Biochemist: A glutamine sits between a phenylalanine and a histidine in a loop of our target, a DUF6431 domain-containing protein from Bacillota. Against it lies a 64-residue minibinder.

The target is: MIKIHDFGIGLVEYGERGKKNDFPLFDECPNCKCLAHGNLHRNGYYWRYGITEEETSYIPICRLRCLGCKVNISILPDFLIPYFQHTVKTVLDRVNQILQNKRVNGSRQLLRFYLCRYLKCINWIHTFFISLGEISGKSGDIKKEAIKYMKMIHDFGESPFLRRSQGHLAKYLMAN

The starting binder is: QREIEITEDEMELYKELIAFLFWQENGDDLADPEEIFRYYFRRGDDGSIYVYLVRRIERYLKEQ

Structural biologist: All structures and shifts in binding here are computed, with no measurement to confirm them. Each variant is built on and compared with the template, meaning the best binder so far.

Biochemist: E63, in binder helix 3, grazes target K120. How would binding shift with E63N?

Structural biologist: It is predicted to hardly shift, so the template stays. N63 finds no lasting partner, suggesting that the charge near K120 contributes little.

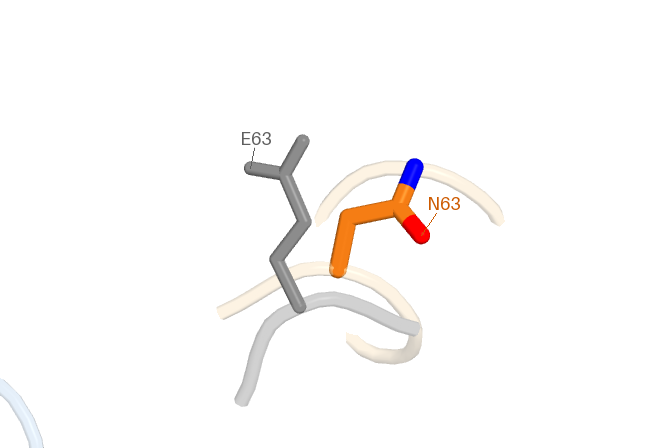
E63N, with the old side chain gray and the new one orange; target residues, otherwise blue, are too distant to appear. These views use one predicted model apiece and draw its polar contacts as dashes; the text goes by what most predictions agree on, which may be fewer bonds.

Biochemist: In binder helix 1, E12 brushes target S107 and L110, while W23 rests against target R48, Y83 and Q85. How does E12S/W23V compare with the template?

Structural biologist: It probably binds worse in the prediction and is not kept. No reliable pose emerges. Losing the broad indole surface may matter, but the substitutions cannot be separated.

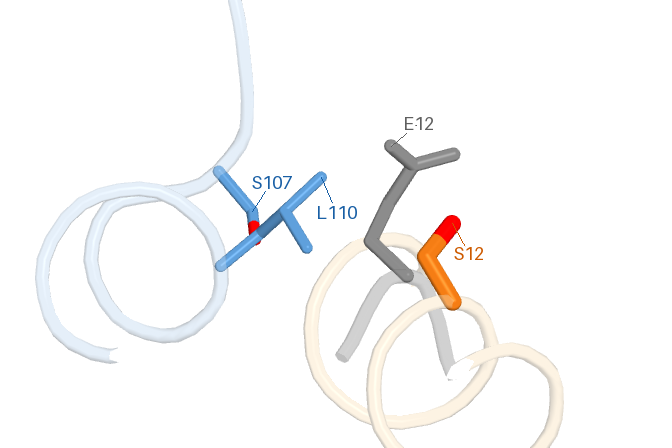
E12S, laid onto the template's pose, with target S107 and L110.

Biochemist: Binder D9, in helix 1, just reaches target S107. True or false: D9L would favor binding.

Structural biologist: False; predicted binding is about the same, and D9 stays. L9 lies against target G106 and S107, and binder E12 gains a salt bridge to target R94, without evident benefit.

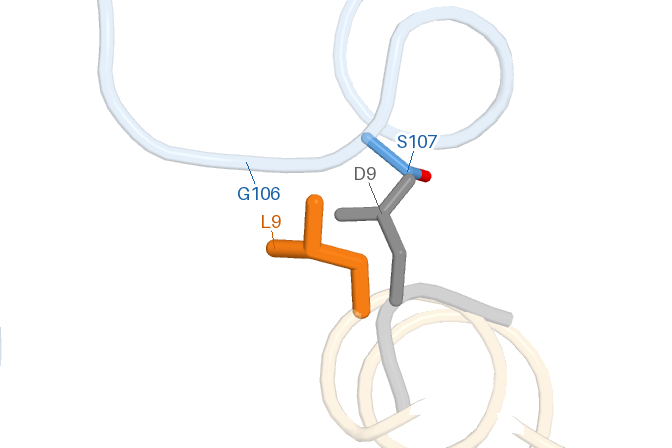
D9L beside target G106 and S107, with the old binder laid onto the new pose.

Biochemist: Binder E16, in helix 1, nestles among target F84, Q85, L110 and Y114. It hydrogen-bonds to the backbone of Q85 and H86 and the side chains of H86 and Y114. Does E16V bind more tightly?

Structural biologist: No, predicted binding is weaker, with no dependable pose. Valine cannot make those side-chain hydrogen bonds, which likely explains the loss.

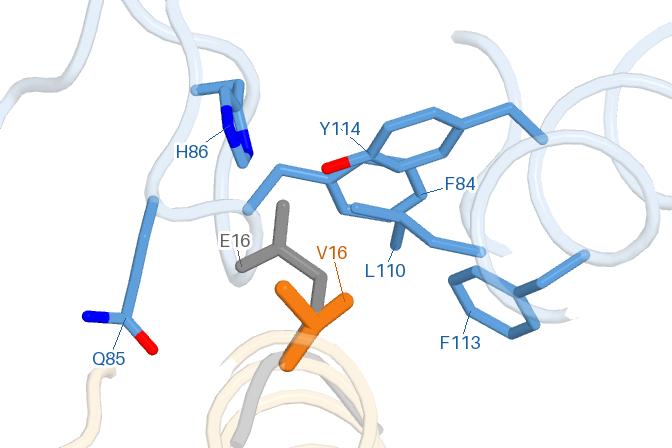
E16V among target F84, Q85, H86 and Y114.

Biochemist: Its neighbor L17 leans on target F113. What would L17E do to binding?

Structural biologist: Binding is expected to weaken greatly. The binder's placement becomes uncertain, but a carboxylate against a hydrophobic ring would plausibly shed water without compensation.

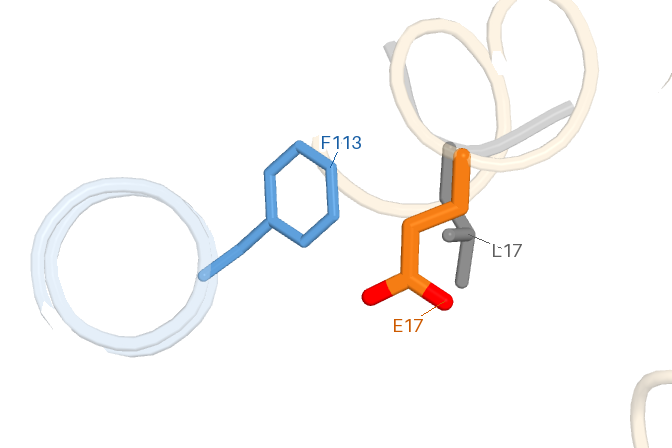
L17E beside target F113.

Biochemist: Binder F20, in helix 1, contacts target Y83, F84, F113, R117 and A175. How does the binder fare following F20I?

Structural biologist: It is predicted to bind worse, without a clear pose. Isoleucine is still hydrophobic, so this aromatic patch seems to prefer the ring's reach and flat shape.

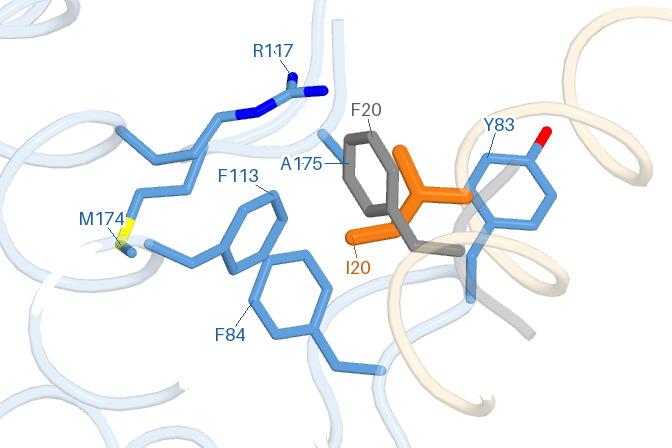
F20I among target Y83, F84, F113 and R117.

Biochemist: Back to binder E63, at the fringe of target K120. True or false: E63R would help binding.

Structural biologist: False; computed binding hardly moves. R63 makes no steady contact, and binder D28 loses touch with target I2. Charge at position 63 seems unimportant.

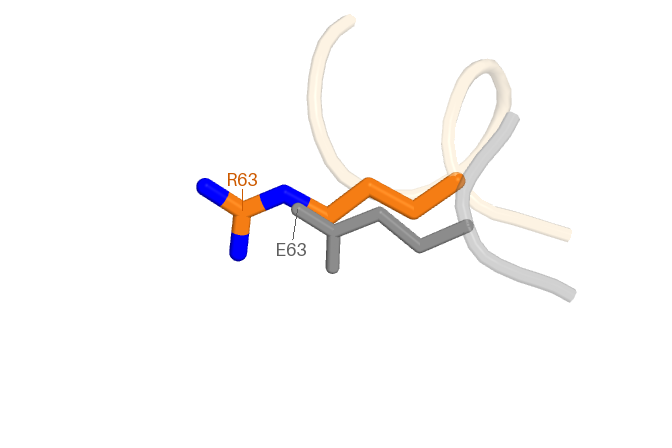
E63R, with no target residue near enough to draw.

Biochemist: Binder E16 hydrogen-bonds to target Q85, H86 and Y114. Does the E16R variant bind more tightly?

Structural biologist: No, predicted binding is far weaker, and the starting design remains the template. The pose is unresolved. Arginine is longer, positive and a hydrogen-bond donor, in a pocket that appears to need an acceptor.

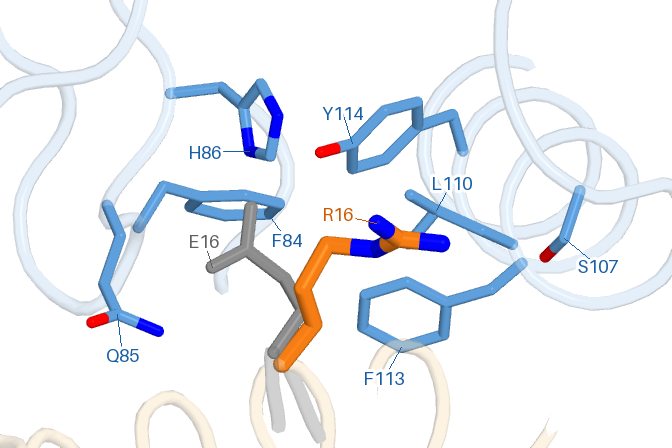
E16R, laid onto the template's pose, among target Q85, H86, L110 and Y114.

Biochemist: Binder W23 meets target R48, Y83 and Q85, and binder E34, in helix 2, hydrogen-bonds to target Y49. How would binding shift with W23F/E34M?

Structural biologist: It is predicted to strengthen, and this variant becomes the template. F23 rests on target Y83, and M34 on target Y49 and Y58. Binder E12 gains a salt bridge to target R94, and binder L61 meets target Q109. Methionine may suit the tyrosine rings, though neither substitution can take the credit alone.

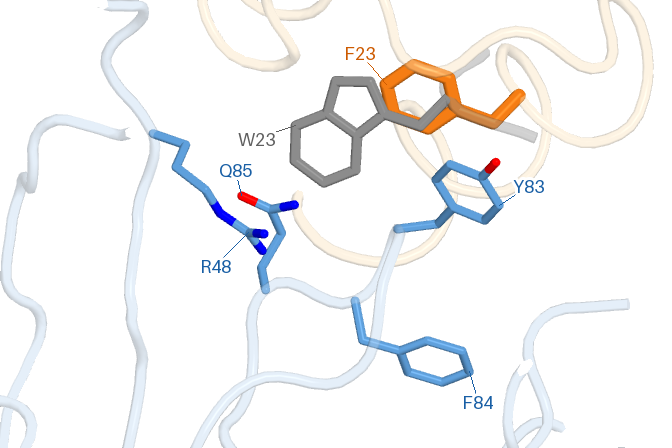
W23F with target R48, Y83, F84 and Q85.

Biochemist: Binder E16 still engages target Q85 and H86, and binder L61, in helix 3, now lies against target Q109. How does E16V/L61D compare?

Structural biologist: It is modelled to bind far worse, with no trustworthy pose. E16V already hurt on the earlier template. Adding a charge beside Q109 may compound that, but L61D is not seen alone.

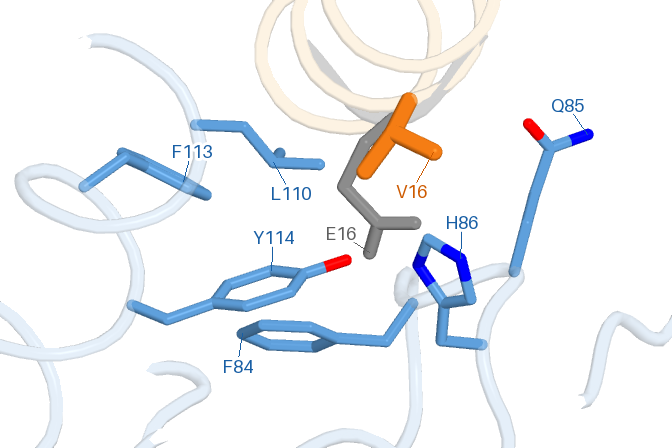
E16V with target F84, Q85, H86 and L110.

Biochemist: E16D keeps the charge that faces target Q85 and H86. True or false: it would favor binding.

Structural biologist: False; predicted binding falls sharply, and the binder finds no settled position. Aspartate is one methylene shorter, so its carboxylate probably cannot reach the loop's donors. Charge alone seems insufficient.

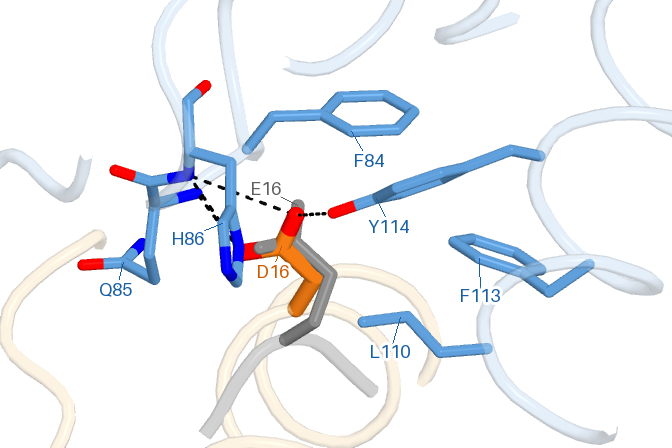
E16D among target F84, Q85, H86 and Y114.

Biochemist: Binder L13, in helix 1, sits against target Q109 and L110. Does L13F bind more tightly?

Structural biologist: Yes, in the prediction, and it joins the template. F13 keeps both contacts and adds target F113. Binder E16 also meets F113 and binder Q24 meets target Y83, while binder D9 and L61 stop packing against target S107 and Q109, respectively. The larger ring probably covers this hydrophobic helix face better.

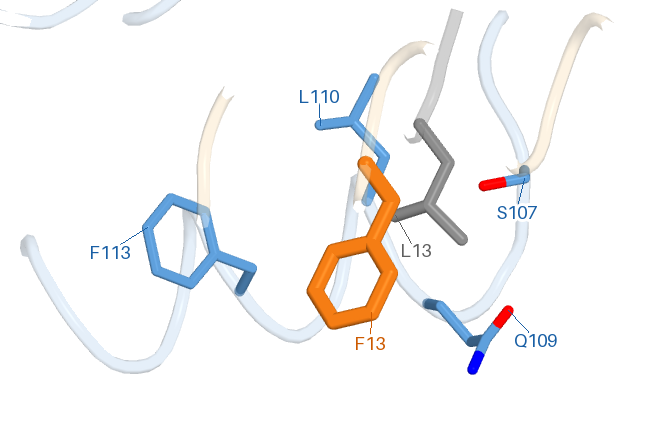
L13F beside target Q109, L110 and F113.

Biochemist: Binder P33, in helix 2, touches target Y46. What would P33Q do to binding?

Structural biologist: Binding is expected to strengthen greatly, so Q33 is carried forward. Its backbone hydrogen-bonds with that of target W47, while it lies along target R48 and Y49 and hydrogen-bonds to the Y49 backbone. Binder E16 gains a hydrogen bond to target Q85, and binder D28 trades target M1 for I2 and Y46. Proline lacks a backbone NH, so replacing it plausibly lets the binder pair with this strand.

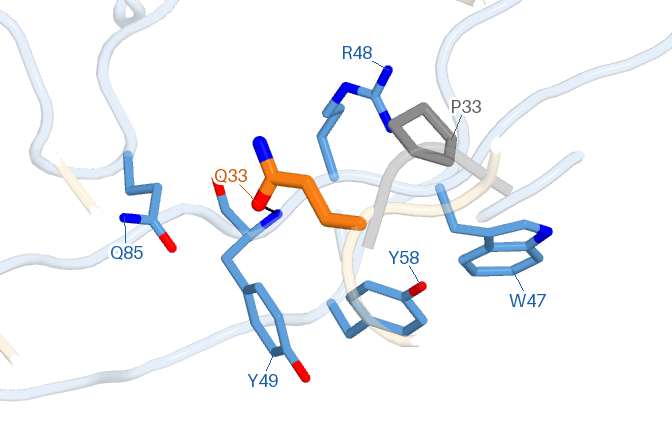
P33Q with target W47, R48 and Y49, the old binder laid onto the new pose.

Biochemist: Binder K15, in helix 1, hydrogen-bonds through its backbone to target Q85. How does the binder compare following K15R?

Structural biologist: Predicted binding is comparable, and K15 stays. R15 keeps that bond, which presumably needs no particular side chain. The backbone of binder D29 gains a hydrogen bond to target R63.

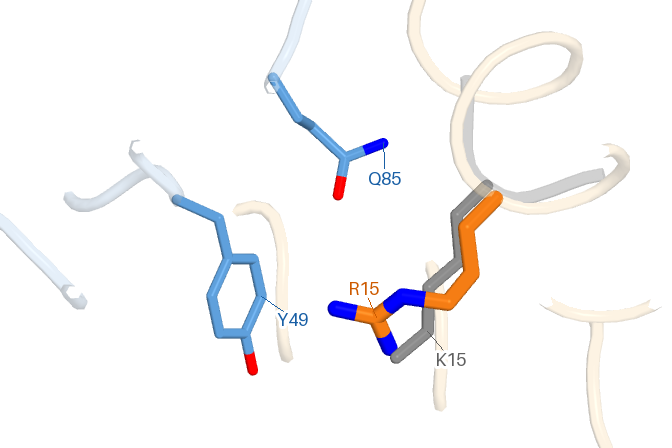
K15R with target Y49 and Q85.

Biochemist: Alongside that K15 contact, binder A31, in a loop, hydrogen-bonds through its backbone to target R48. True or false: K15S/A31Y would favor binding.

Structural biologist: False; computed binding is much the same, and the template stands. S15 hydrogen-bonds to target Q85, and Y31 keeps the backbone bond. Binder D29 and Q33 add hydrogen bonds to target R63 and Q85, respectively, but the extra contacts bring no evident gain.

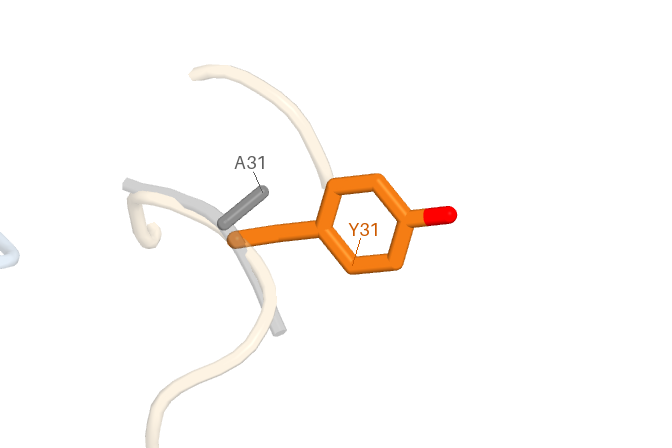
A31Y, with no target residue close enough to show.

Biochemist: Binder D29, in the loop, lies against target Y46 and R63 and hydrogen-bonds to target N72, while binder Q33 holds the strand at target W47 to Y49. Does D29E/Q33P bind more tightly?

Structural biologist: No, predicted binding is far weaker. E29 only skims Y46 and R63, and P33 rests on target Q85 instead of the strand. Binder D28 loses its hydrogen bond to target Y46, and binder D32 lets go of W47. Restoring proline probably undoes the strand pairing, though D29E may contribute.

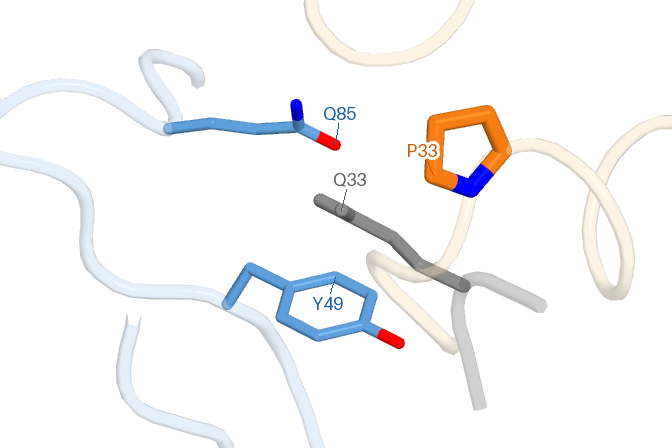
Q33P with target Y49 and Q85, the old binder laid onto the new pose.

Biochemist: Binder D28, in the same loop, touches target I2 and Y83 and hydrogen-bonds to target Y46, S74 and, through its backbone, R48. How would binding shift with D28I?

Structural biologist: It is predicted to weaken greatly, leaving the pose in doubt. Isoleucine cannot accept hydrogen bonds from the two hydroxyls, which may unmoor the loop.

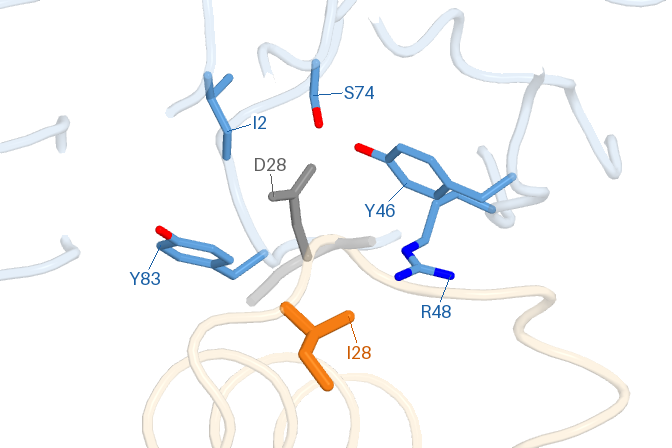
D28I, laid onto the template's pose, among target I2, Y46, R48, S74 and Y83.

Biochemist: Binder A19, in helix 1, makes glancing contact with target Y83. How does A19G compare?

Structural biologist: It is expected to bind comparably, so alanine stays. G19 still grazes Y83, and the backbone of binder D29 gains a hydrogen bond to target R63. The methyl group seems to add little.

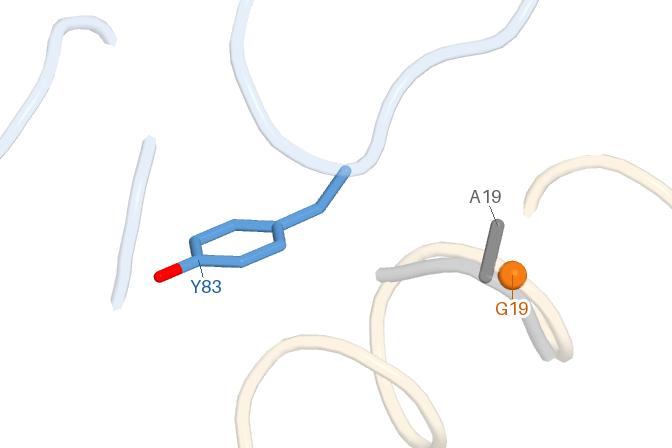
A19G beside target Y83.

Biochemist: Binder Q24, in helix 1, rests on target Y83, and binder F37, in helix 2, on target Y49 and Q85. True or false: Q24Y/F37I would favor binding.

Structural biologist: False; predicted binding is far worse, with no convincing pose. Tyrosine might crowd the target loop, or isoleucine might lose the ring's packing, but the pair leaves the cause open.

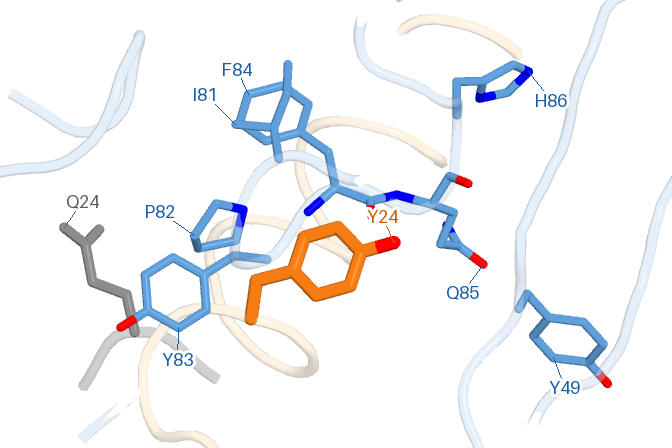
Q24Y, laid onto the template's pose, near target P82, Y83, F84 and Q85.

Biochemist: Which binder comes out best overall?

Structural biologist: The one carrying L13F/W23F/P33Q/E34M, which is predicted to bind far better than the start and has a confidently modelled interface.

Its sequence is: QREIEITEDEMEFYKELIAFLFFQENGDDLADQMEIFRYYFRRGDDGSIYVYLVRRIERYLKEQ

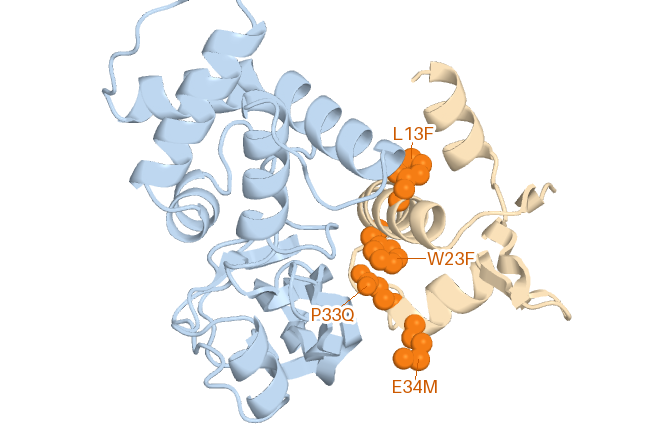
The final complex, with the target pale blue, the binder pale orange and the substituted side chains as orange spheres.

Biochemist: So what does this target want from a binder?

Structural biologist: The predictions favor glutamate at binder position 16, with the reach to hydrogen-bond to target Q85, H86 and Y114. Valine, arginine and even aspartate fare worse. Around target F113 they favor hydrophobic side chains: phenylalanine at binder positions 13 and 20, and leucine over glutamate at 17.

Along the target's strands, they favor aspartate at binder position 28, facing target Y46 and S74, and glutamine at 33, whose backbone pairs with target W47. Binder F23 and M34 are favored as a pair, and binder Q24 and F37 are safest kept, though they too are only changed together. Binder positions 9, 15, 19, 31 and 63 tolerate the substitutions tried without gaining from them. The predictions argue against proline at 33, a negative charge at 17, losing the ring at 20, and disturbing the carboxylate at 16 or 28.